Client: My target is a GbsR/MarR family transcriptional regulator from Longimicrobium sp. The site mixes greasy side chains with exposed backbone, hydroxyls and charges. How does one small binder satisfy all of them?

The target sequence is: MMIATAEHGPGLHPADEEFVERVGRFFEGDGAPRTSGRMMGLLLLEPRELSIDEMAERLKVSRASVSTNARQLEGFKVVERVSHIGDRRDFYRIAADLERTLVRHRMERLAKVEELLDAGTATPAARDERVRGRLQGLARIHGCAANALRACCGGGER

The starting minibinder, 75 residues long, is: DELEETLEELIKMASGENKKILEDVLKKYKKNKLLSPKEVFSMAFSKLDDDFSAIAWNFLSKKFGYPKEAVYGFV

This is the structural model for those sequences.
């Protein structure tokens, strides 16, 4: 077993690096820069905030790339910038309400798709039972998914 | 075509290999207009250098309010 703290701290274990790279490739496949995903993966594994320099060093990318990607992730409210008195550097960490932000977004999207499929049942083509049944079934699945997420969030609000 | 115009603007911002990459992506998009913005930019970001990718992403976010799905789809 490799010792994760030997060179650059606990965030450099090979399994940690693999996770960071997989998140990076996931973002890239969805049309975002790989580095934005790698930064997200790194911050998800990190218990504290990191400076621009620390992220650039760990990810082996330029400070400029990190700074620009961090501002974008902050704009999506998935990370947050932290300032410390007496330190001019900006630090970043996973947003405190990340889970709520992501769940809200997912519920809104599921509801939008359900509404769109329901609207499909009002088209002339949906007079065919096979067409209408298909649309209704897909809408029901999306509605069920949204309700399940809502129930999870309700349990977390205590 | 808004996606085509956007690629042309990015090409104007790019130089060297990044410019060649974007020109190739534009050519592929013109050949197959059924490609989605997600597919087009996934192709681009897979080849663009890291520094320019960050710049391009910032530009796209300001111009389109680039889809939250690229970030939130991780959920």
């Amino acid at each position: 077993m490799m010792i994760a703290t030997a060179e650059h701290g606990p965030g450099l274990h090979p399994a940690d690096e693999e996770f960071v790279e997989r998140v990076g490739r996931f973002f890239e496949g969805d049309g975002a820069p790989r580095t934005s995903g790698r930064m997200m993966g790194l911050l998800l594994l990190e218990p504290r905030e990191l400076s621009i320099d620390e992220m650039a060093e760990r990810l082996k990318v330029s400070r400029a790339s990190v700074s620009t990607n961090a501002r974008q992730l902050e704009g999506f409210k998935v990370v947050e910038r932290v300032s410390h008195i007496g330190d001019r550097r900006d630090f970043y960490r996973i947003a405190a309400d990340l889970e709520r932000t992501l769940v809200r977004h997912r519920m809104e999207r599921l509801a939008k798709v359900e509404e769109l499929l329901d609207a499909g049942t009002a088209t002339p083509a949906a007079r065919d039972e096979r067409v209408r049944g298909r649309l209704q079934g897909l809408a029901r699945i999306h509605g069920c998914a949204a309700n399940a997420l809502r129930a999870c969030c309700g349990g977390g609000e205590r | 075509d808004e996606l085509e115009e956007t690629l042309e603007e990015l090409i104007k911002m790019a130089s060297g290999e990044n410019k060649k990459i974007l020109e190739d992506v534009l050519k592929k998009y013109k050949k197959n207009k059924l490609l989605s913005p997600k597919e087009v930019f996934s192709m681009a970001f897979s080849k663009l250098d890291d520094d320019f990718s960050a710049i391009a992403w910032n530009f796209l976010s300001k111009k389109f309010g680039y889809p939250k799905e690229a970030v939130y789809g991780f959920v």

Consultant: Through different contacts in different places. All structures and binding effects here come from computational prediction, not laboratory measurement. The binder's third helix lies along the target stretch from E28 to P33. Its fourth meets polar target residues such as T35, S65 and Q72, and its fifth reaches a largely hydrophobic surface around the target's F27, F76 and L102. Each swap changes one binder residue and is compared with the incumbent, the best design so far.

Client: Would the N58D variant outcompete the starting design?

Consultant: Plausibly not; they look evenly matched. N58, on the fourth helix, only grazes the target's T68 and Q72. Aspartate makes a hydrogen bond to that glutamine, but a polar group gives up water to form such a bond, which may cancel the benefit.

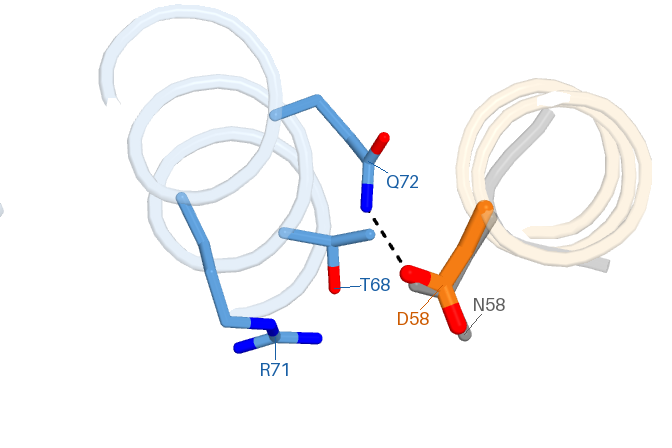
N58D beside target T68, R71 and Q72, with the old side chain gray, the new one orange and target residues blue. Throughout, dashed lines are the polar contacts of just the one model drawn; a bond that most other predictions lack is treated as absent in the text.

Client: Is A70S predicted to be the better binder?

Consultant: No, it is predicted to be comparable. A70, on the fifth helix, rests against the target's D30 and A32. Serine stays against D30 and bonds to its backbone but loses A32, apparently an even trade.

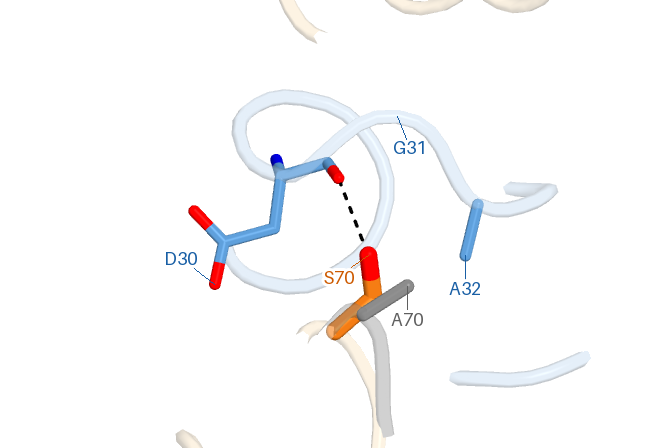
A70S with target D30, G31 and A32.

Client: Can Y72Q out-bind the incumbent?

Consultant: No, it ties in the prediction. This fifth-helix tyrosine bonds to the backbone of the target's F76 and lies against F76, V78, T101, L102 and H105. Glutamine keeps only the H105 contact, adding a hydrogen bond there and a backbone bond to the target's R106. Those bonds may compensate, though the tie is surprising given the packing lost.

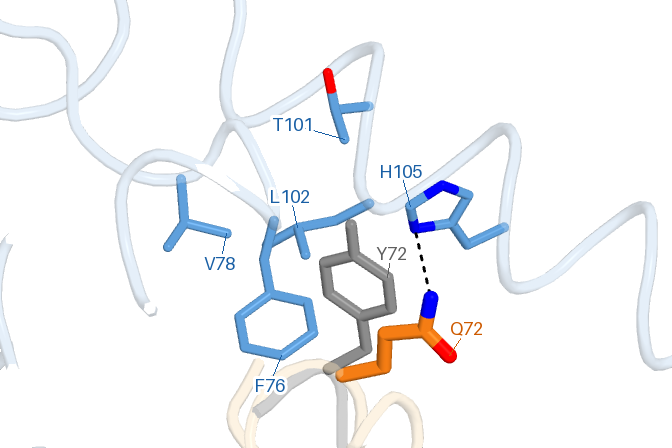
Y72Q among target F76, V78, T101, L102 and H105.

Client: Does D50S make the binder hold the target better?

Consultant: No, predicted binding is worse. D50, on the fourth helix, hydrogen-bonds to the target's T35 and S65 and touches V61. Serine retains both bonding partners and adds a backbone bond to S65, but loses V61. A charged carboxylate may be a stronger partner for those hydroxyls than serine is.

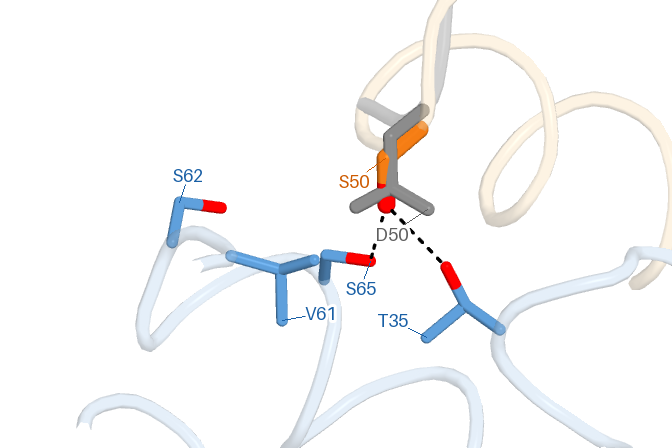
D50S near target T35, V61, S62 and S65.

Client: Would binding be better or worse after K68R?

Consultant: Neither, it is expected to be similar. K68, on the fifth helix, leans on the target's F76 and H105. Arginine keeps the positive charge and F76 but leaves H105, and the binder's E69 loses its salt bridge to the target's R109. Neither loss seems decisive here.

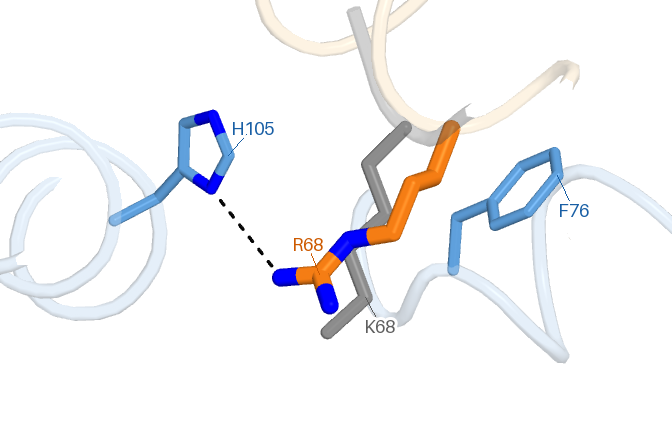
K68R beside target F76 and H105.

Client: How would W57F change engagement with the target?

Consultant: It strengthens predicted engagement, and this variant becomes the incumbent. The fourth-helix tryptophan touches the target's A32, P33, S36, N69, Q72 and F76. Phenylalanine keeps just A32, P33 and Q72, while the binder's D50 loses V61 and its bond to S65. Those losses don't explain a gain, but perhaps the smaller ring sits more comfortably between the target's loop and helix.

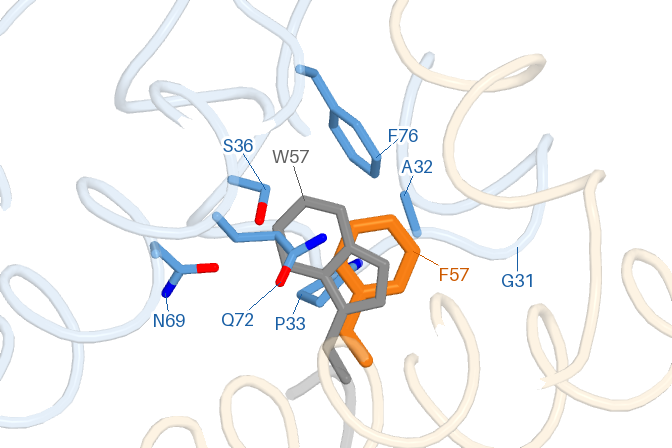
W57F among target G31, A32, P33, S36, N69, Q72 and F76.

Client: With F57 in place, would S53Y outcompete the incumbent?

Consultant: No, it would plausibly lose by a wide margin. S53, on the fourth helix, sits against the target's P33. With tyrosine, the binder has no reliable predicted placement, so I can't describe new contacts. The likely problem is a large ring in a space suited to serine.

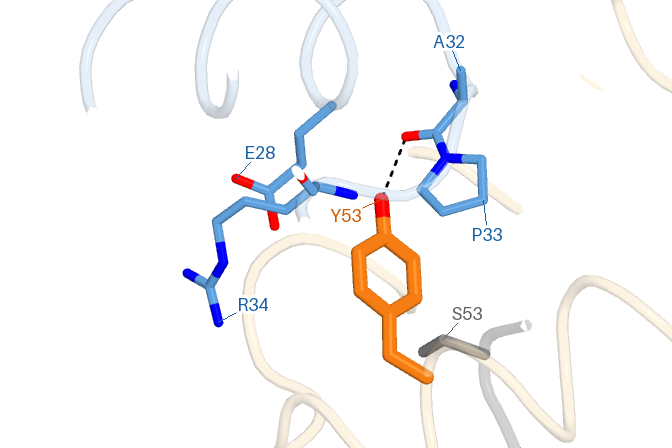
S53Y with target E28, A32, P33 and R34.

Client: Is A70F predicted to bind better?

Consultant: No, far worse. In the incumbent, A70 touches only the target's D30. Phenylalanine touches G31 as well, but that puts a rigid, greasy ring against a carboxylate and exposed backbone. It may crowd them or shut out water without offering a hydrogen bond in return.

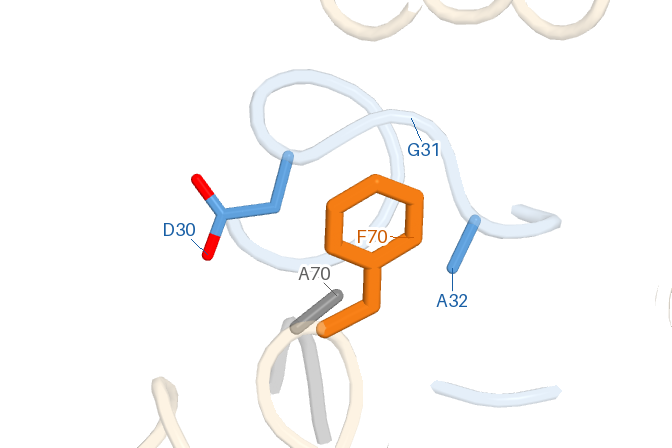
A70F beside target D30, G31 and A32.

Client: Can F45M out-bind the incumbent?

Consultant: No, it is predicted to fall short. F45, on the third helix, covers the target's G31, A32 and P33, and methionine reaches the same residues. Meanwhile, the binder's Y66 moves its hydrogen bond from the backbone of G31 to that of D30, which it now also touches. A flat ring probably fits this shallow surface better than a flexible chain.

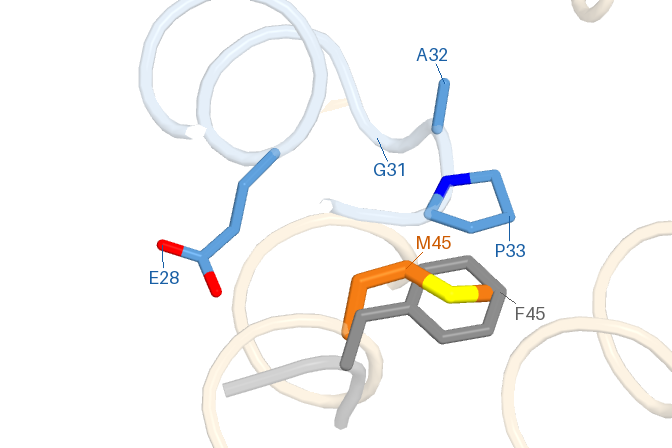
F45M near target E28, G31, A32 and P33.

Client: Does Y72E improve binding?

Consultant: No, predicted binding drops sharply. Glutamate gives up the tyrosine's contacts with the target's F76, V78, T101 and L102, while the binder's D50 regains V61. Like glutamine earlier, it touches and bonds to the target's H105 and has a backbone bond to R106. That contrast suggests a negative charge is costly beside this hydrophobic surface, although the glutamine variant still had W57.

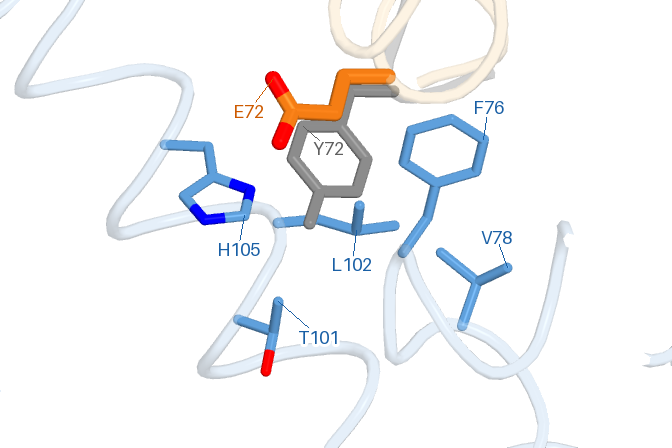
Y72E among target F76, V78, T101, L102 and H105.

Client: Better or worse after F74I?

Consultant: Worse, according to the prediction. F74, on the fifth helix, nestles among the target's V23, F26, F27 and L44. Isoleucine keeps V23 and F26 but loses the other two. It is hydrophobic too, so the shortfall probably reflects reach and shape.

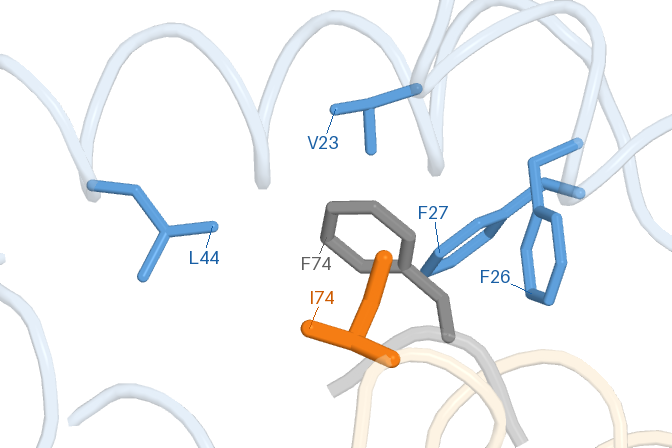
F74I among target V23, F26, F27 and L44.

Client: How would D50Y change engagement?

Consultant: It is predicted to weaken it greatly. The incumbent's D50 bonds to the target's T35, whereas the tyrosine variant settles into no dependable arrangement on the target. Removing the charge and adding a large ring probably both disrupt this polar spot.

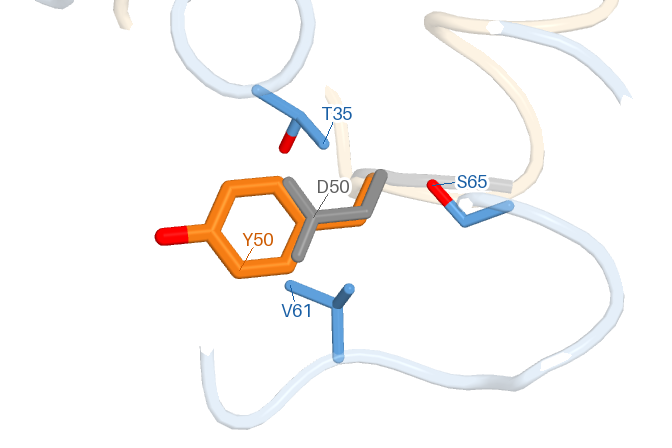
D50Y near target T35, V61 and S65.

Client: Would A54Y outcompete the incumbent?

Consultant: No, it would plausibly lose badly. A54, on the fourth helix, rests on the target's T68. With tyrosine, the modelled complex is too uncertain to read contacts from. I infer that the helices approach too closely here for a ring.

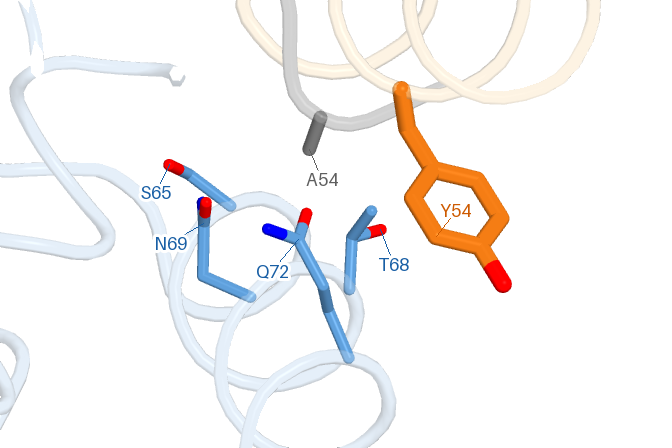
A54Y with target S65, T68, N69 and Q72.

Client: Is F45H the better binder in the prediction?

Consultant: No, it is much worse. Histidine covers the target's G31, A32 and P33, as phenylalanine does, and adds a bond to the G31 backbone. The binder's D50 also gains a backbone bond to the target's S65. Extra bonds evidently don't rescue it. Taken with methionine, this suggests the surface prefers a side chain that is both flat and nonpolar.

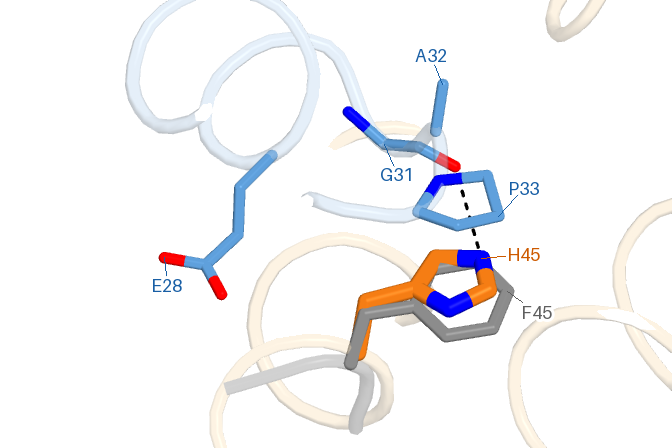
F45H beside target E28, G31, A32 and P33.

Client: Can E69L out-bind the incumbent?

Consultant: No, its computed binding falls short. E69, on the fifth helix, hydrogen-bonds to the target's H105 and forms a salt bridge with R109. Leucine can do neither and merely brushes H105. Since K68R lost the bridge without a clear penalty, the histidine bond or the general charge match may matter more.

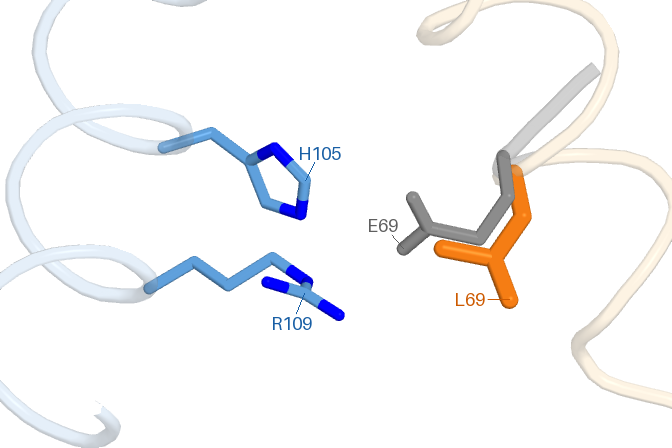
E69L near target H105 and R109.

Client: Does D50H help the binder bind?

Consultant: No, it is predicted to bind far worse. Histidine keeps the bond to the target's T35 and adds contact with V61, so the contacts alone don't explain the drop. Serine, tyrosine and histidine all lack the negative charge, and the two rings fare worst, which points to both charge and compactness.

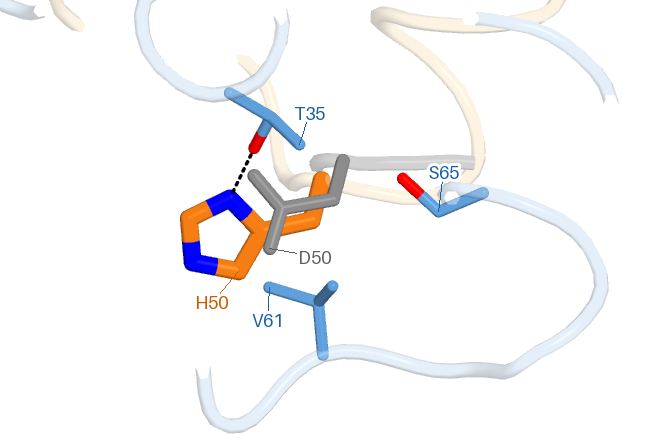
D50H with target T35, V61 and S65.

Client: Would A70R leave binding better or worse?

Consultant: Neither, the prediction is similar. Arginine keeps alanine's contact with the target's D30, forms a salt bridge with it and reaches A32. The binder's F57 also gains a backbone bond to the target's Q72. Size alone therefore can't explain phenylalanine's result at position 70. A flexible, charged chain seems to be accommodated, without a clear reward.

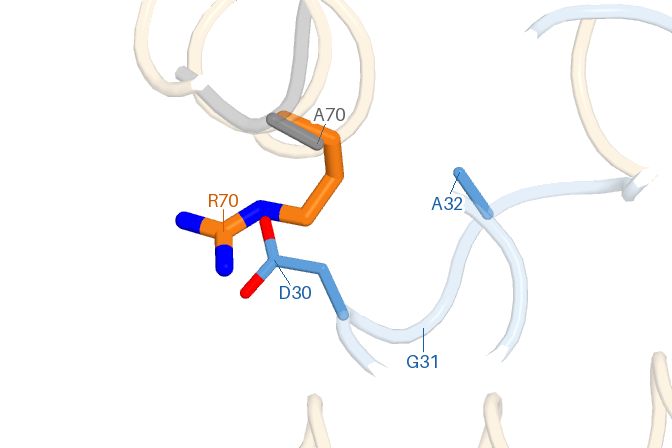
A70R beside target D30, G31 and A32.

Client: How would N58Q change engagement?

Consultant: It strengthens modelled engagement, making this variant the incumbent. N58 just skims the target's Q72, while glutamine, one methylene longer, settles against T68. The binder's D50 also recovers its contact with V61 and its bond to S65. Aspartate, as short as asparagine, brought no gain, so the extra reach may help seat the fourth helix.

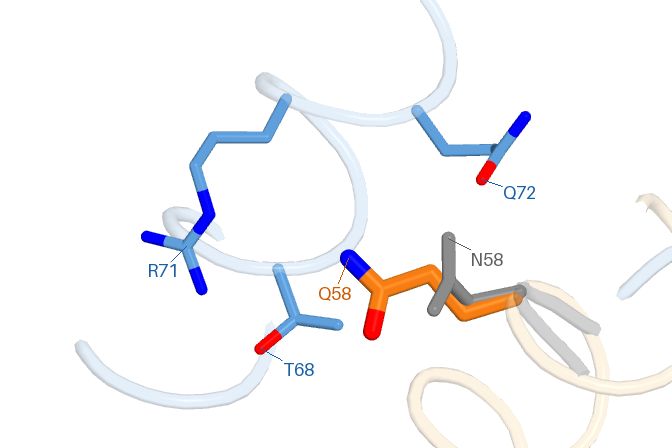
N58Q near target T68, R71 and Q72.

Client: With F57 and Q58 carried forward, would Y72F outcompete the incumbent?

Consultant: Plausibly not; the two look level. Removing the hydroxyl costs the bond to the target's F76 backbone and the packing on that residue. The ring still meets V78, L102 and H105, picks up T101, and the backbone bond to R106 remains. The hydroxyl appears dispensable.

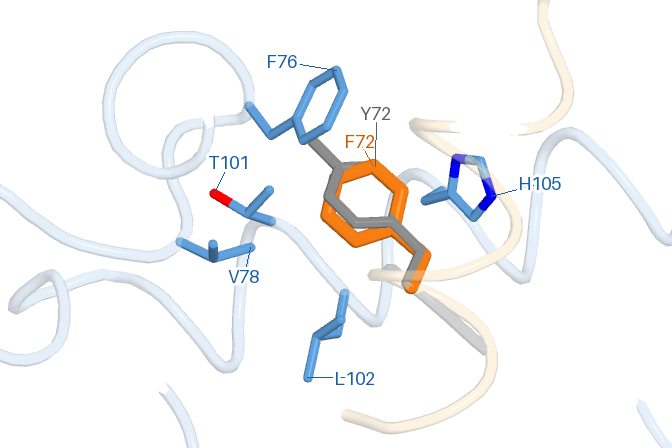
Y72F among target F76, V78, T101, L102 and H105.

Client: Which design comes out best overall?

Consultant: The one carrying W57F and N58Q. It is predicted to bind far better than the start, with a confidently modelled interface.

Its sequence is: DELEETLEELIKMASGENKKILEDVLKKYKKNKLLSPKEVFSMAFSKLDDDFSAIAFQFLSKKFGYPKEAVYGFV

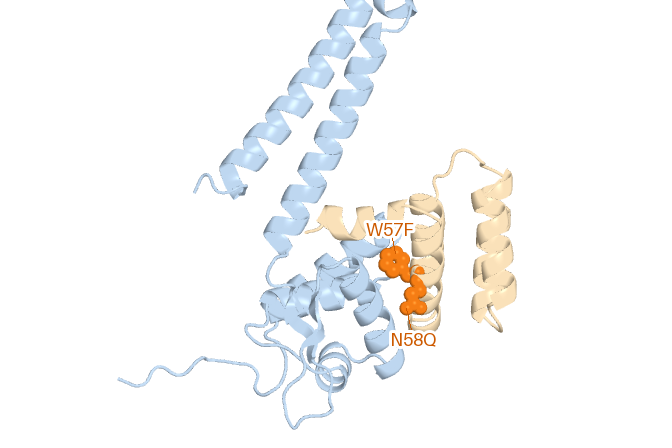
The whole final complex, with the target pale blue, the binder pale orange and the side chains that differ from the start as orange spheres.

Client: So what does this target want from a binder?

Consultant: The predictions favor well-fitted nonpolar rings: the binder's F45 over the target's G31 to P33, F57 against A32, P33, Q72 and F76, and F74 among V23, F26, F27 and L44. The binder's V71 and V75 extend that hydrophobic face, though neither is varied here.

Among the binder's polar positions, they favor a compact carboxylate at 50 for the target's T35 and S65, glutamine at 58 to reach T68, and glutamate at 69 for H105. Binder position 72 accepts tyrosine, phenylalanine or glutamine, 70 accepts alanine, serine or arginine, and 68 accepts lysine or arginine.

They argue for keeping binder positions 53 and 54 small, and for avoiding bulky rings at 50 and 70, a polar ring at 45 and a negative charge at 72. An extra hydrogen bond or salt bridge is no guarantee of better predicted binding, and shape and charge seem to count for more.